The target is a putative endonuclease from Bacteroidota, and the sequence used here may be a single domain of it.

Target sequence: MACYFYILRSARLDKFYVGHTCEDLEERIRKHLSNHSGFTAKSKDWELVYHEEFSDKGAAYFRERTVKAWKSKKKINDLINSIG

The site centres on a helical stretch of the target from Lys57 to Ala69, with neighbouring loops and a strand that includes Phe16, Tyr17, Val18 and His20. A 94-residue minibinder meets it with an N-terminal loop and two helices.

Starting binder: EEEIPSDYTPEEEAEAMGALIGLAARTVLRGDRALAREMAAVLVFIAKDKGMKRMMAALRRQFKSEREMRRFLRAMRRLASPEDAKKFQAMLNQ

Backbone model:
Amino acid sequence: MACYFYILRSARLDKFYVGHTCEDLEERIRKHLSNHSGFTAKSKDWELVYHEEFSDKGAAYFRERTVKAWKSKKKINDLINSIG
Amino acid sequence: EEEIPSDYTPEEEAEAMGALIGLAARTVLRGDRALAREMAAVLVFIAKDKGMKRMMAALRRQFKSEREMRRFLRAMRRLASPEDAKKFQAMLNQ
Repeated sequence: MACYFYILRSARLDKFYVGHTCEDLEERIRKHLSNHSGFTAKSKDWELVYHEEFSDKGAAYFRERTVKAWKSKKKINDLINSIG
Repeated sequence: EEEIPSDYTPEEEAEAMGALIGLAARTVLRGDRALAREMAAVLVFIAKDKGMKRMMAALRRQFKSEREMRRFLRAMRRLASPEDAKKFQAMLNQ
């Protein structure tokens, strides 16, 4: 089963959202866009800007929590741009 | 300085925490000390964010015995930075 670490961005809010899922990635994002509560419900313009695939849920969550611990938009932008 | 949020139900978070603890335990057993140290730092961050009670519950669910759990926590304390080792000691004191 494929799992994913992913980053969403809202240009309207100038914010990132970081998560993981072992669901189909497009379906997970669709749920964010239809959500009525939680952080992603604050806007309708969330877009997937980055993802990594993992075979293990623990690895995807480890990556997510690592990135959250940065508490840095700059480091997130550096990561997104590293795929040049 | 920037907030990087994500939202999960308590059940989703507990499941994910358990998966990471299991991976960390396997990483320690396999001898990958550098990766295990990175995982120790992340576990400390999670414990600070979600609280000691939730962290201890996830730990106790992941191991078959208190002895196995404590062996893991001592390994993490040994691998962690001096600052992070304090958090693993607090877990051992639970």

All structures and binding outcomes here are computed, not measured. Each round edits the template, meaning the best binder so far.

## Round 1: Asp7Gly + Ile46Thr

Q: Binder loop residue Asp7 touches target Gly38 and hydrogen-bonds to Tyr17 and Phe39, while Ile46, in binder helix 2, lies against target Tyr61 and Arg65. How should Asp7Gly + Ile46Thr affect complex formation?

A: Complex formation is predicted to be favoured, and both edits enter the template. Gly7 keeps only its backbone bond to target Tyr17, and Thr46 hydrogen-bonds to target Arg65. A polar partner may suit that arginine, but neither edit is tested alone.

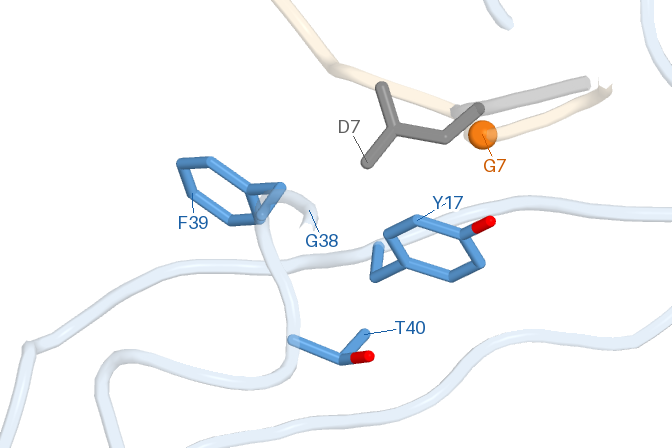
Asp7Gly near target Tyr17, Gly38 and Phe39, with the old side chain in grey, the new in orange and target residues in blue. Throughout, dashed lines are the polar contacts of just the one model drawn; a bond that most other predictions lack is treated as absent in the text.

## Round 2: Lys64Ser

Q: Binder Lys64 sits in a loop with no lasting target contact. Is Lys64Ser predicted to be affinity-enhancing, affinity-reducing or affinity-neutral?

A: Affinity-neutral in the prediction, so the template stands. Ser64 also stays clear of the target, which probably explains why losing the charge matters little.

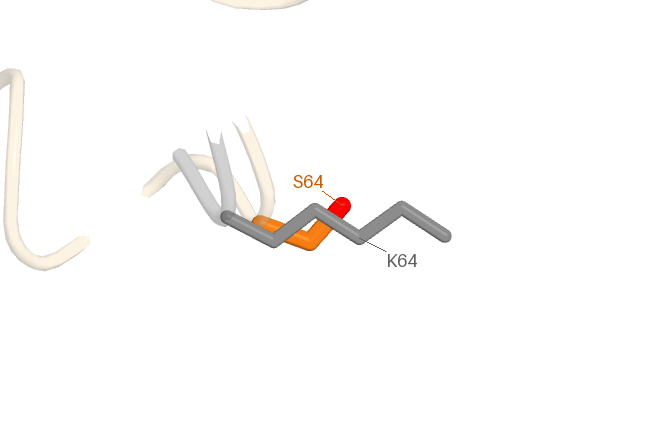
Lys64Ser, with no target residue near enough to draw.

## Round 3: Pro5Gln + Asp49Asn

Q: Binder loop residue Pro5 rests on target Phe39, and Asp49 in binder helix 2 forms a salt bridge with target Arg65. True or false: Pro5Gln + Asp49Asn boosts predicted affinity?

A: False; predicted affinity stays level, and neither edit is kept. Gln5 still meets target Phe39 and makes backbone hydrogen bonds with target Phe16 and Val18. Asn49 hydrogen-bonds to target Arg65. Backbone pairing may offset the lost charge attraction, or both changes may be minor.

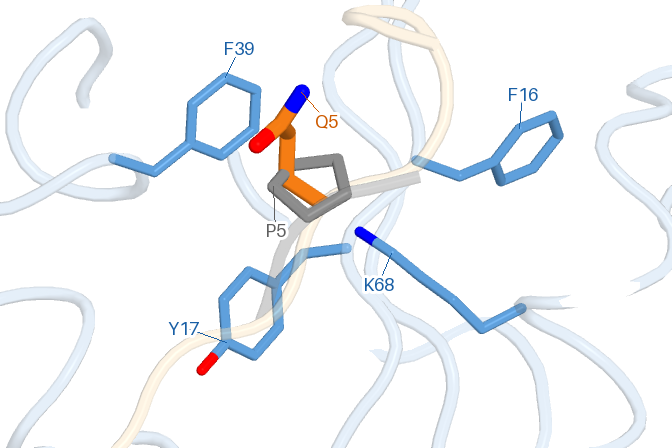
Pro5Gln beside target Phe16, Tyr17, Phe39 and Lys68.

## Round 4: Glu1Tyr + Val42His

Q: The binder's terminal Glu1 grazes target Lys71, and its Val42, in helix 2, nestles among target Phe62, Arg65 and Thr66. What do you predict for complex formation with Glu1Tyr + Val42His?

A: It is predicted to be strongly disfavoured, and the template stays. Tyr1 hydrogen-bonds to the backbone of target Lys71, while His42 keeps valine's neighbours and bonds to target Thr66. The added bonds do not explain the loss; possibly a polar ring fits poorly where valine sat.

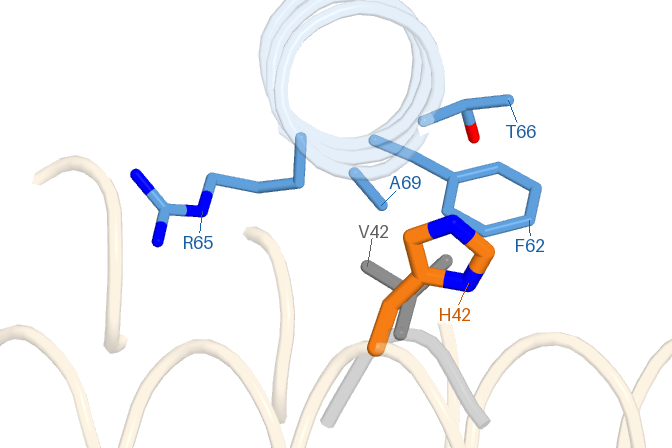
Val42His among target Phe62, Arg65, Thr66 and Ala69.

## Round 5: Val42Asn + Thr46Leu

Q: In binder helix 2, Val42 contacts target Phe62, Arg65 and Thr66, and Thr46 hydrogen-bonds to target Arg65. Would you expect Val42Asn + Thr46Leu to enhance affinity, reduce it or be neutral?

A: The pair is computed to be affinity-reducing and is set aside. Asn42 touches target Phe62 and bonds to Thr66 but leaves Arg65. Leu46 lies against target Tyr61 and Arg65 without a hydrogen bond. Poorer nonpolar packing at binder position 42 would fit round 4, though leucine may contribute.

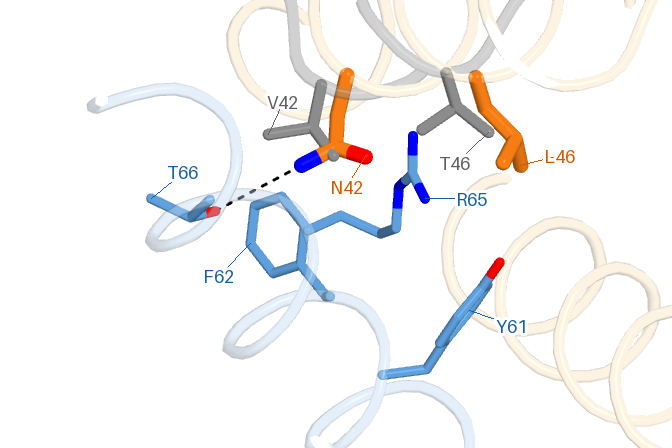
Val42Asn + Thr46Leu with target Tyr61, Phe62, Arg65 and Thr66.

## Round 6: Met17Ile + Arg26Tyr

Q: In binder helix 1, Met17 leans on target Tyr61 and Arg26 forms a salt bridge with target Asp56. True or false: Met17Ile + Arg26Tyr raises modelled affinity?

A: False; modelled affinity falls sharply, so the template is retained. Ile17 still reaches target Tyr61, but Tyr26 finds no stable partner. The missing salt bridge is a plausible cause, although β-branched isoleucine may also suit the helix less well.

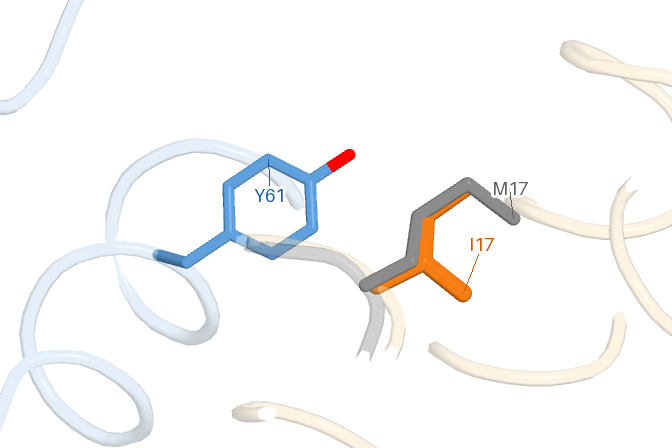
Met17Ile next to target Tyr61.

## Round 7: Gly7Glu + Thr46Ile

Q: Binder Gly7 bonds through its backbone to target Tyr17, and binder Thr46 bonds to target Arg65. How is Gly7Glu + Thr46Ile expected to affect complex formation?

A: It is predicted to leave complex formation about the same, and the template holds. Glu7 adds contact with target Gly38 and Phe39, bonding to the latter's backbone. Ile46 gives up the hydrogen bond but touches target Tyr61 as well as Arg65. A gain in the loop might balance a loss in the helix.

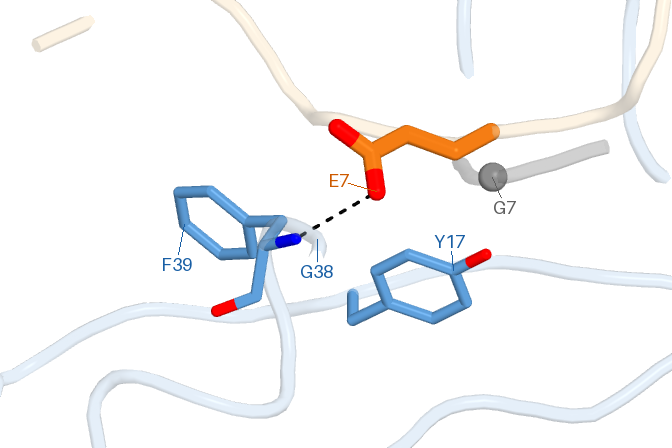
Gly7Glu with target Tyr17, Gly38 and Phe39.

## Round 8: Glu2Asp + Leu23Gln

Q: Binder loop residue Glu2 lies along target Lys73, and Leu23 in binder helix 1 covers target Gly58 and Ala59. Is the predicted effect of Glu2Asp + Leu23Gln on affinity enhancing, reducing or neutral?

A: Strongly affinity-reducing, by prediction, and neither edit is kept. Asp2 only brushes target Lys73. Gln23 bonds to the backbone of target Ala59 but leaves Gly58, and binder Arg26 loses its bridge to target Asp56. These small target residues probably prefer a nonpolar cover, though the shorter acid may share the blame.

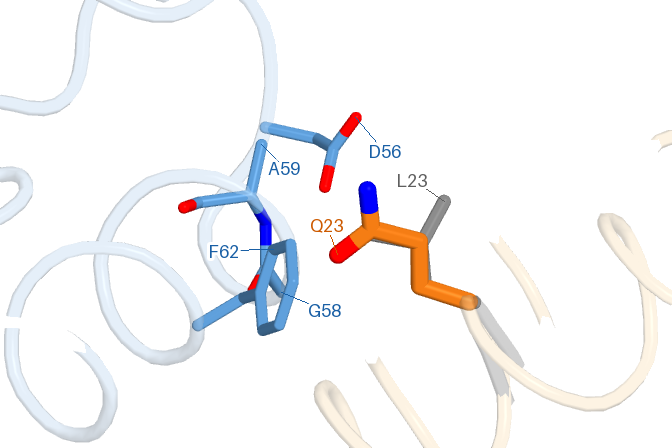
Leu23Gln near target Asp56, Gly58, Ala59 and Phe62.

## Round 9: Ala16Glu

Q: Ala16 in binder helix 1 sets its methyl group against target Tyr61. True or false: Ala16Glu increases computed affinity?

A: False; computed affinity drops steeply, and alanine stays. Glu16 hydrogen-bonds to target His20 and presses on Lys57 and Tyr61, while binder Met17 and Ala19 lose their target contacts. The longer, charged side chain seems to disturb the seating of the helix, costing more than its new bond returns.

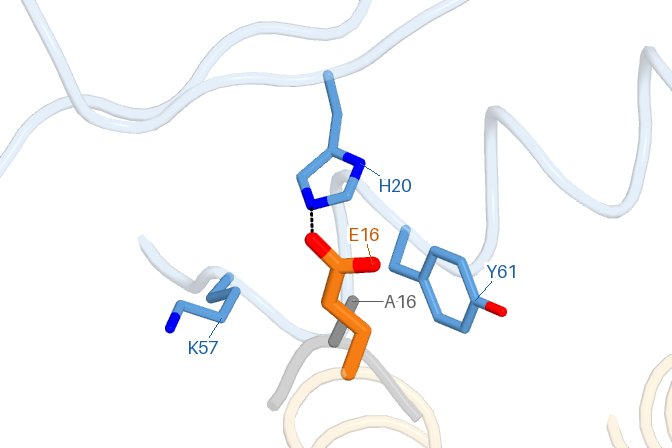
Ala16Glu among target His20, Lys57 and Tyr61.

## Round 10: Gly7Asp + Tyr8His

Q: In the binder loop, Gly7 bonds to target Tyr17, while Tyr8 touches and hydrogen-bonds to target His20 and Glu64. What should Gly7Asp + Tyr8His do to complex formation?

A: Complex formation is predicted to be favoured, and this becomes the template. The restored Asp7 adds hydrogen bonding to target Tyr17 and the Phe39 backbone. His8 bonds to target Glu64 but leaves His20. Binder Glu2, Pro5 and Ser6 also gain contacts, suggesting that the pair lets the whole loop settle better.

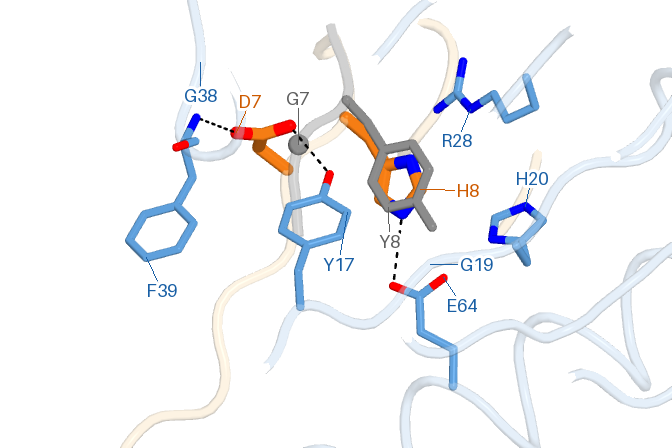
Gly7Asp + Tyr8His with target Tyr17, His20, Phe39 and Glu64.

## Round 11: His8Trp + Ala19Leu

Q: Binder His8 bonds to target Glu64, and Ala19 in binder helix 1 abuts target Lys57. How would you categorise His8Trp + Ala19Leu for predicted affinity: enhancing, reducing or neutral?

A: It is modelled as greatly affinity-reducing, so the template stands. Trp8 trades the bond for contact with target His20, Lys57 and Tyr61. Leu19 shifts to target Gly58, and binder Glu2 lets go of target Lys71 and Lys73. Extra bulk at either position may displace the binder.

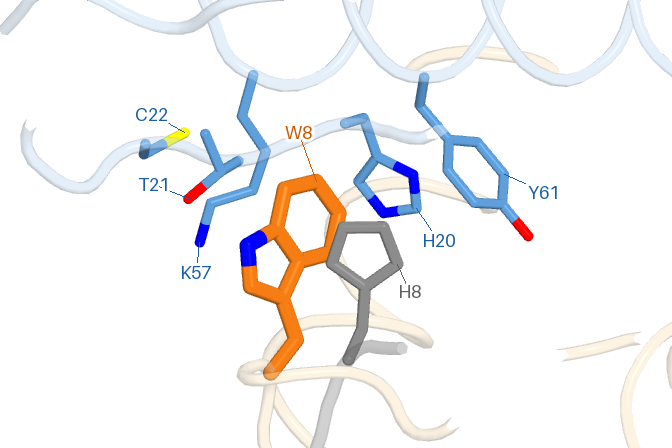
His8Trp near target His20, Lys57 and Tyr61, with the old binder overlaid on the new pose.

## Round 12: Thr9Pro

Q: Binder Thr9, in the loop before helix 1, has no persistent target contact. True or false: Thr9Pro improves predicted affinity?

A: True; predicted affinity goes up, and Pro9 joins the template. It has no steady partner either, but the loop's contacts shift. Binder Glu3 gains a salt bridge with target Lys68, binder Ile4 reaches target Lys71, and binder Glu2 swaps its bridge with target Lys73 for a bond to that residue's backbone. Proline restricts backbone rotation and may hold the loop in a suitable shape.

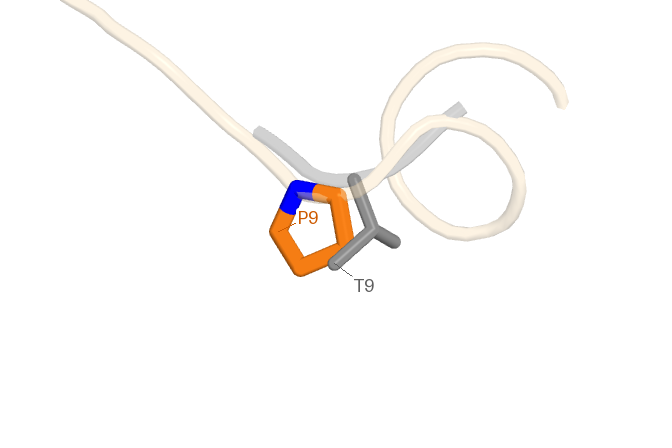
Thr9Pro, with no target residue within drawing range.

## Round 13: Glu12Ser + Ala19Gly

Q: In binder helix 1, Glu12 skims target Arg28 and Ala19 rests on target Lys57. What is your prediction for complex formation with Glu12Ser + Ala19Gly?

A: It is predicted to be disfavoured, and the edits are dropped. Ser12 and Gly19 only graze target Lys57 and Gly58, respectively. Binder Leu23 loses target Gly58, and binder Arg26 loses target Asp56. Glycine removes a packing methyl and may loosen the helix, though its effect is not isolated.

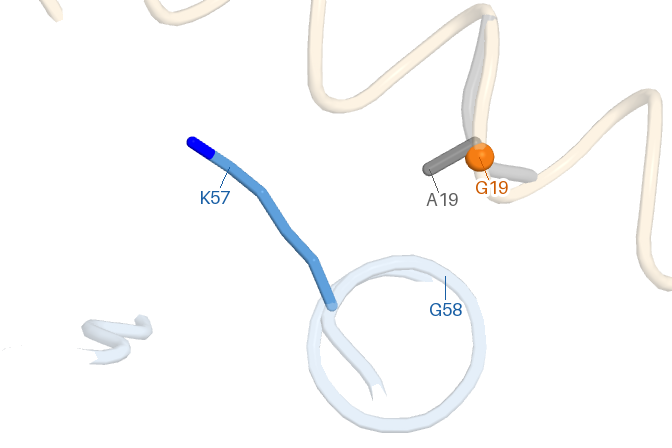
Ala19Gly beside target Lys57 and Gly58.

## Round 14: Pro5Val + His8Gly

Q: Binder Pro5 touches target Phe16 and Phe39 and pairs with the Val18 backbone, while binder His8 bonds to target Glu64. Is Pro5Val + His8Gly expected to be affinity-enhancing, affinity-reducing or affinity-neutral?

A: Affinity-neutral as computed, leaving the template unchanged. Val5 pairs with the backbone of target Phe16 and Val18 and touches Tyr17 and Phe39, while Gly8 has no lasting contact. Either the histidine contributes little directly, or added strand pairing compensates for it.

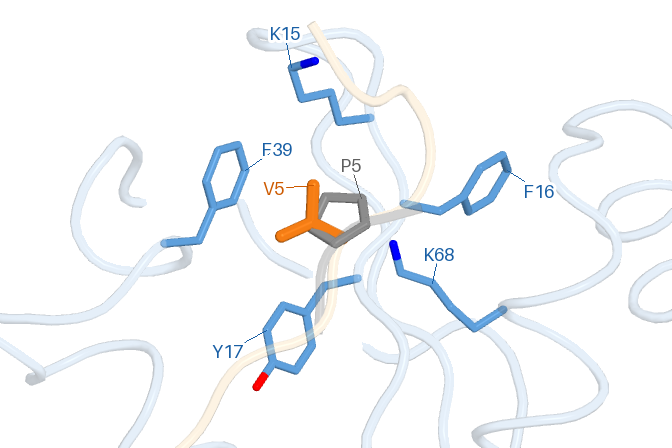
Pro5Val with target Phe16, Tyr17 and Phe39.

## Round 15: Glu1Trp + Ala16Met

Q: Binder Glu1 just reaches target Lys71, and binder Ala16 sits against target Tyr61. True or false: Glu1Trp + Ala16Met boosts modelled affinity?

A: False; modelled affinity is far lower, and the template stays. Trp1 makes only glancing contacts, Met16 spreads over target His20, Lys57 and Tyr61, and binder Glu2 and Ile4 lose hydrogen bonds. Together with round 9, this suggests that size is a problem at binder position 16 even without charge, although tryptophan may contribute.

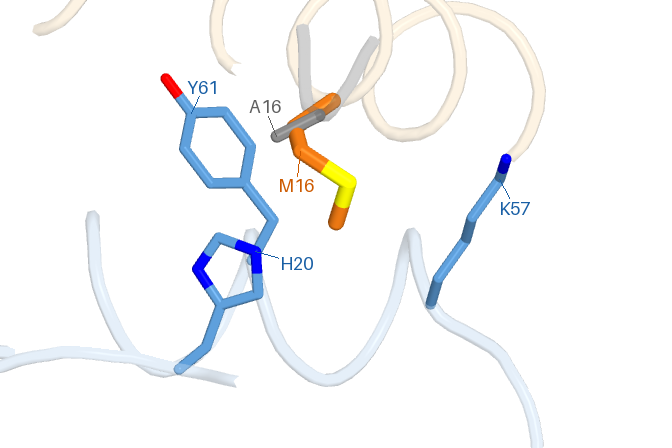
Ala16Met among target His20, Lys57 and Tyr61.

## Round 16: Ile4Leu

Q: Binder loop residue Ile4 fits among target Val18, Lys71 and Ile76, its backbone bonded to target Lys68. How should Ile4Leu affect complex formation?

A: Complex formation is predicted to be disfavoured, so isoleucine remains. Leu4 keeps target Lys68 and Ile76 but loses Val18 and Lys71, and binder Pro5 loses its backbone pairing. The two side chains are isomers, so branching shape probably matters here beyond hydrophobicity.

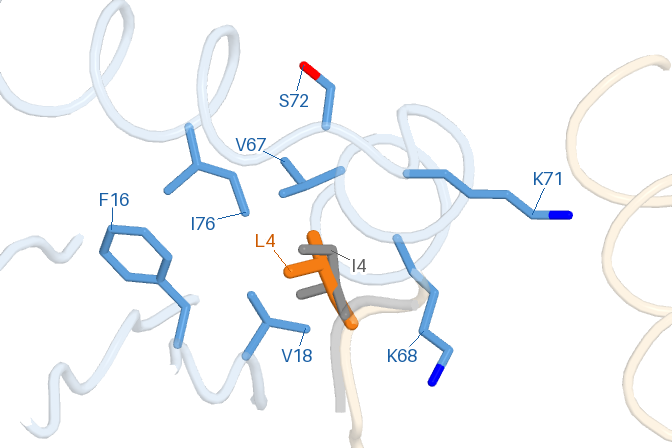
Ile4Leu near target Val18, Lys68, Lys71 and Ile76.

## Round 17: Ser6Arg + Phe45Asp

Q: Binder loop residue Ser6 touches target Val18, and Phe45 in binder helix 2 spans target Arg65, Lys68 and Ala69. Is Ser6Arg + Phe45Asp predicted to enhance affinity, reduce it or be neutral?

A: The prediction is affinity-reducing, and the pair is not kept. Arg6 finds no steady partner, binder Glu2 loses target Lys71 and Lys73, and Asp45 replaces aromatic packing with a salt bridge to target Arg65. The long arginine may unsettle the loop, but this round cannot separate the edits.

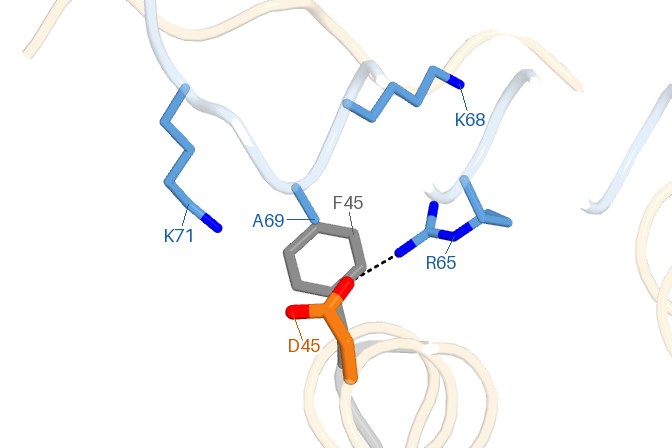
Phe45Asp with target Arg65, Lys68, Ala69 and Lys71.

## Round 18: Val42Ile + Phe45Asp

Q: Binder Val42 meets target Phe62, Arg65 and Thr66, and binder Phe45 covers target Arg65, Lys68 and Ala69. True or false: Val42Ile + Phe45Asp raises predicted affinity?

A: False; predicted affinity stays level, and the template holds. Ile42 keeps valine's contacts, and Asp45 again bridges to target Arg65. This points towards Ser6Arg as the liability in round 17, unless isoleucine is offsetting a cost of aspartate here.

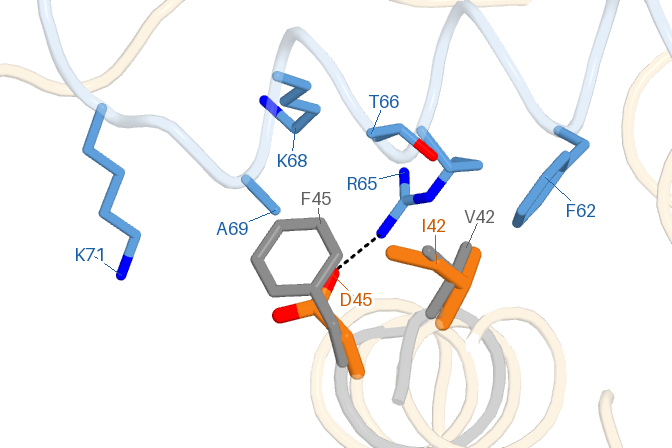
Val42Ile + Phe45Asp beside target Phe62, Arg65, Thr66, Lys68 and Ala69.

## What the predictions favour

The best design is the template from round 12, which differs from the start by Tyr8His + Thr9Pro + Ile46Thr. It ranks far above the starting binder, and its interface is predicted with confidence.

Final binder: EEEIPSDHPPEEEAEAMGALIGLAARTVLRGDRALAREMAAVLVFTAKDKGMKRMMAALRRQFKSEREMRRFLRAMRRLASPEDAKKFQAMLNQ

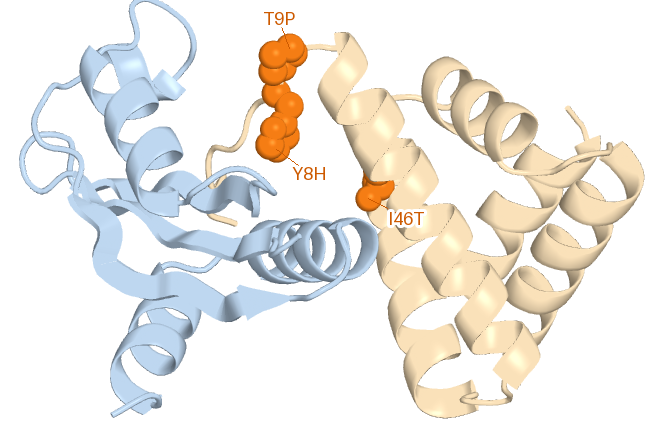
The final complex, with the target pale blue, the binder pale orange and side chains that differ from the start as orange spheres.

In the binder's N-terminal loop, the predictions favour close fit and a restrained backbone: isoleucine over leucine at 4, against target Val18 and Ile76, and proline at 9. Serine at 6, aspartate at 7 and histidine at 8 serve well. Positions 5, 7 and 8 tolerate some variation, but pairs containing Arg6 or Trp8 fare worse.

Along binder helix 1, they favour alanine at 16 and 19, facing target Tyr61 and Lys57, leucine at 23 over target Gly58 and Ala59, and arginine at 26. Every variant that loses the bridge to target Asp56 ranks lower. Binder Leu20, Leu35 and Met39 supply nonpolar contact with target Phe62, though none is varied.

In binder helix 2, they favour valine or isoleucine at 42, with threonine at 46 and aspartate or asparagine at 49 as suitable partners for target Arg65. With the caution that most evidence comes from paired edits, the predictions argue against bulk at binder positions 16 and 19, glycine at 19, and polar side chains at 23 or 42, even when these add a hydrogen bond.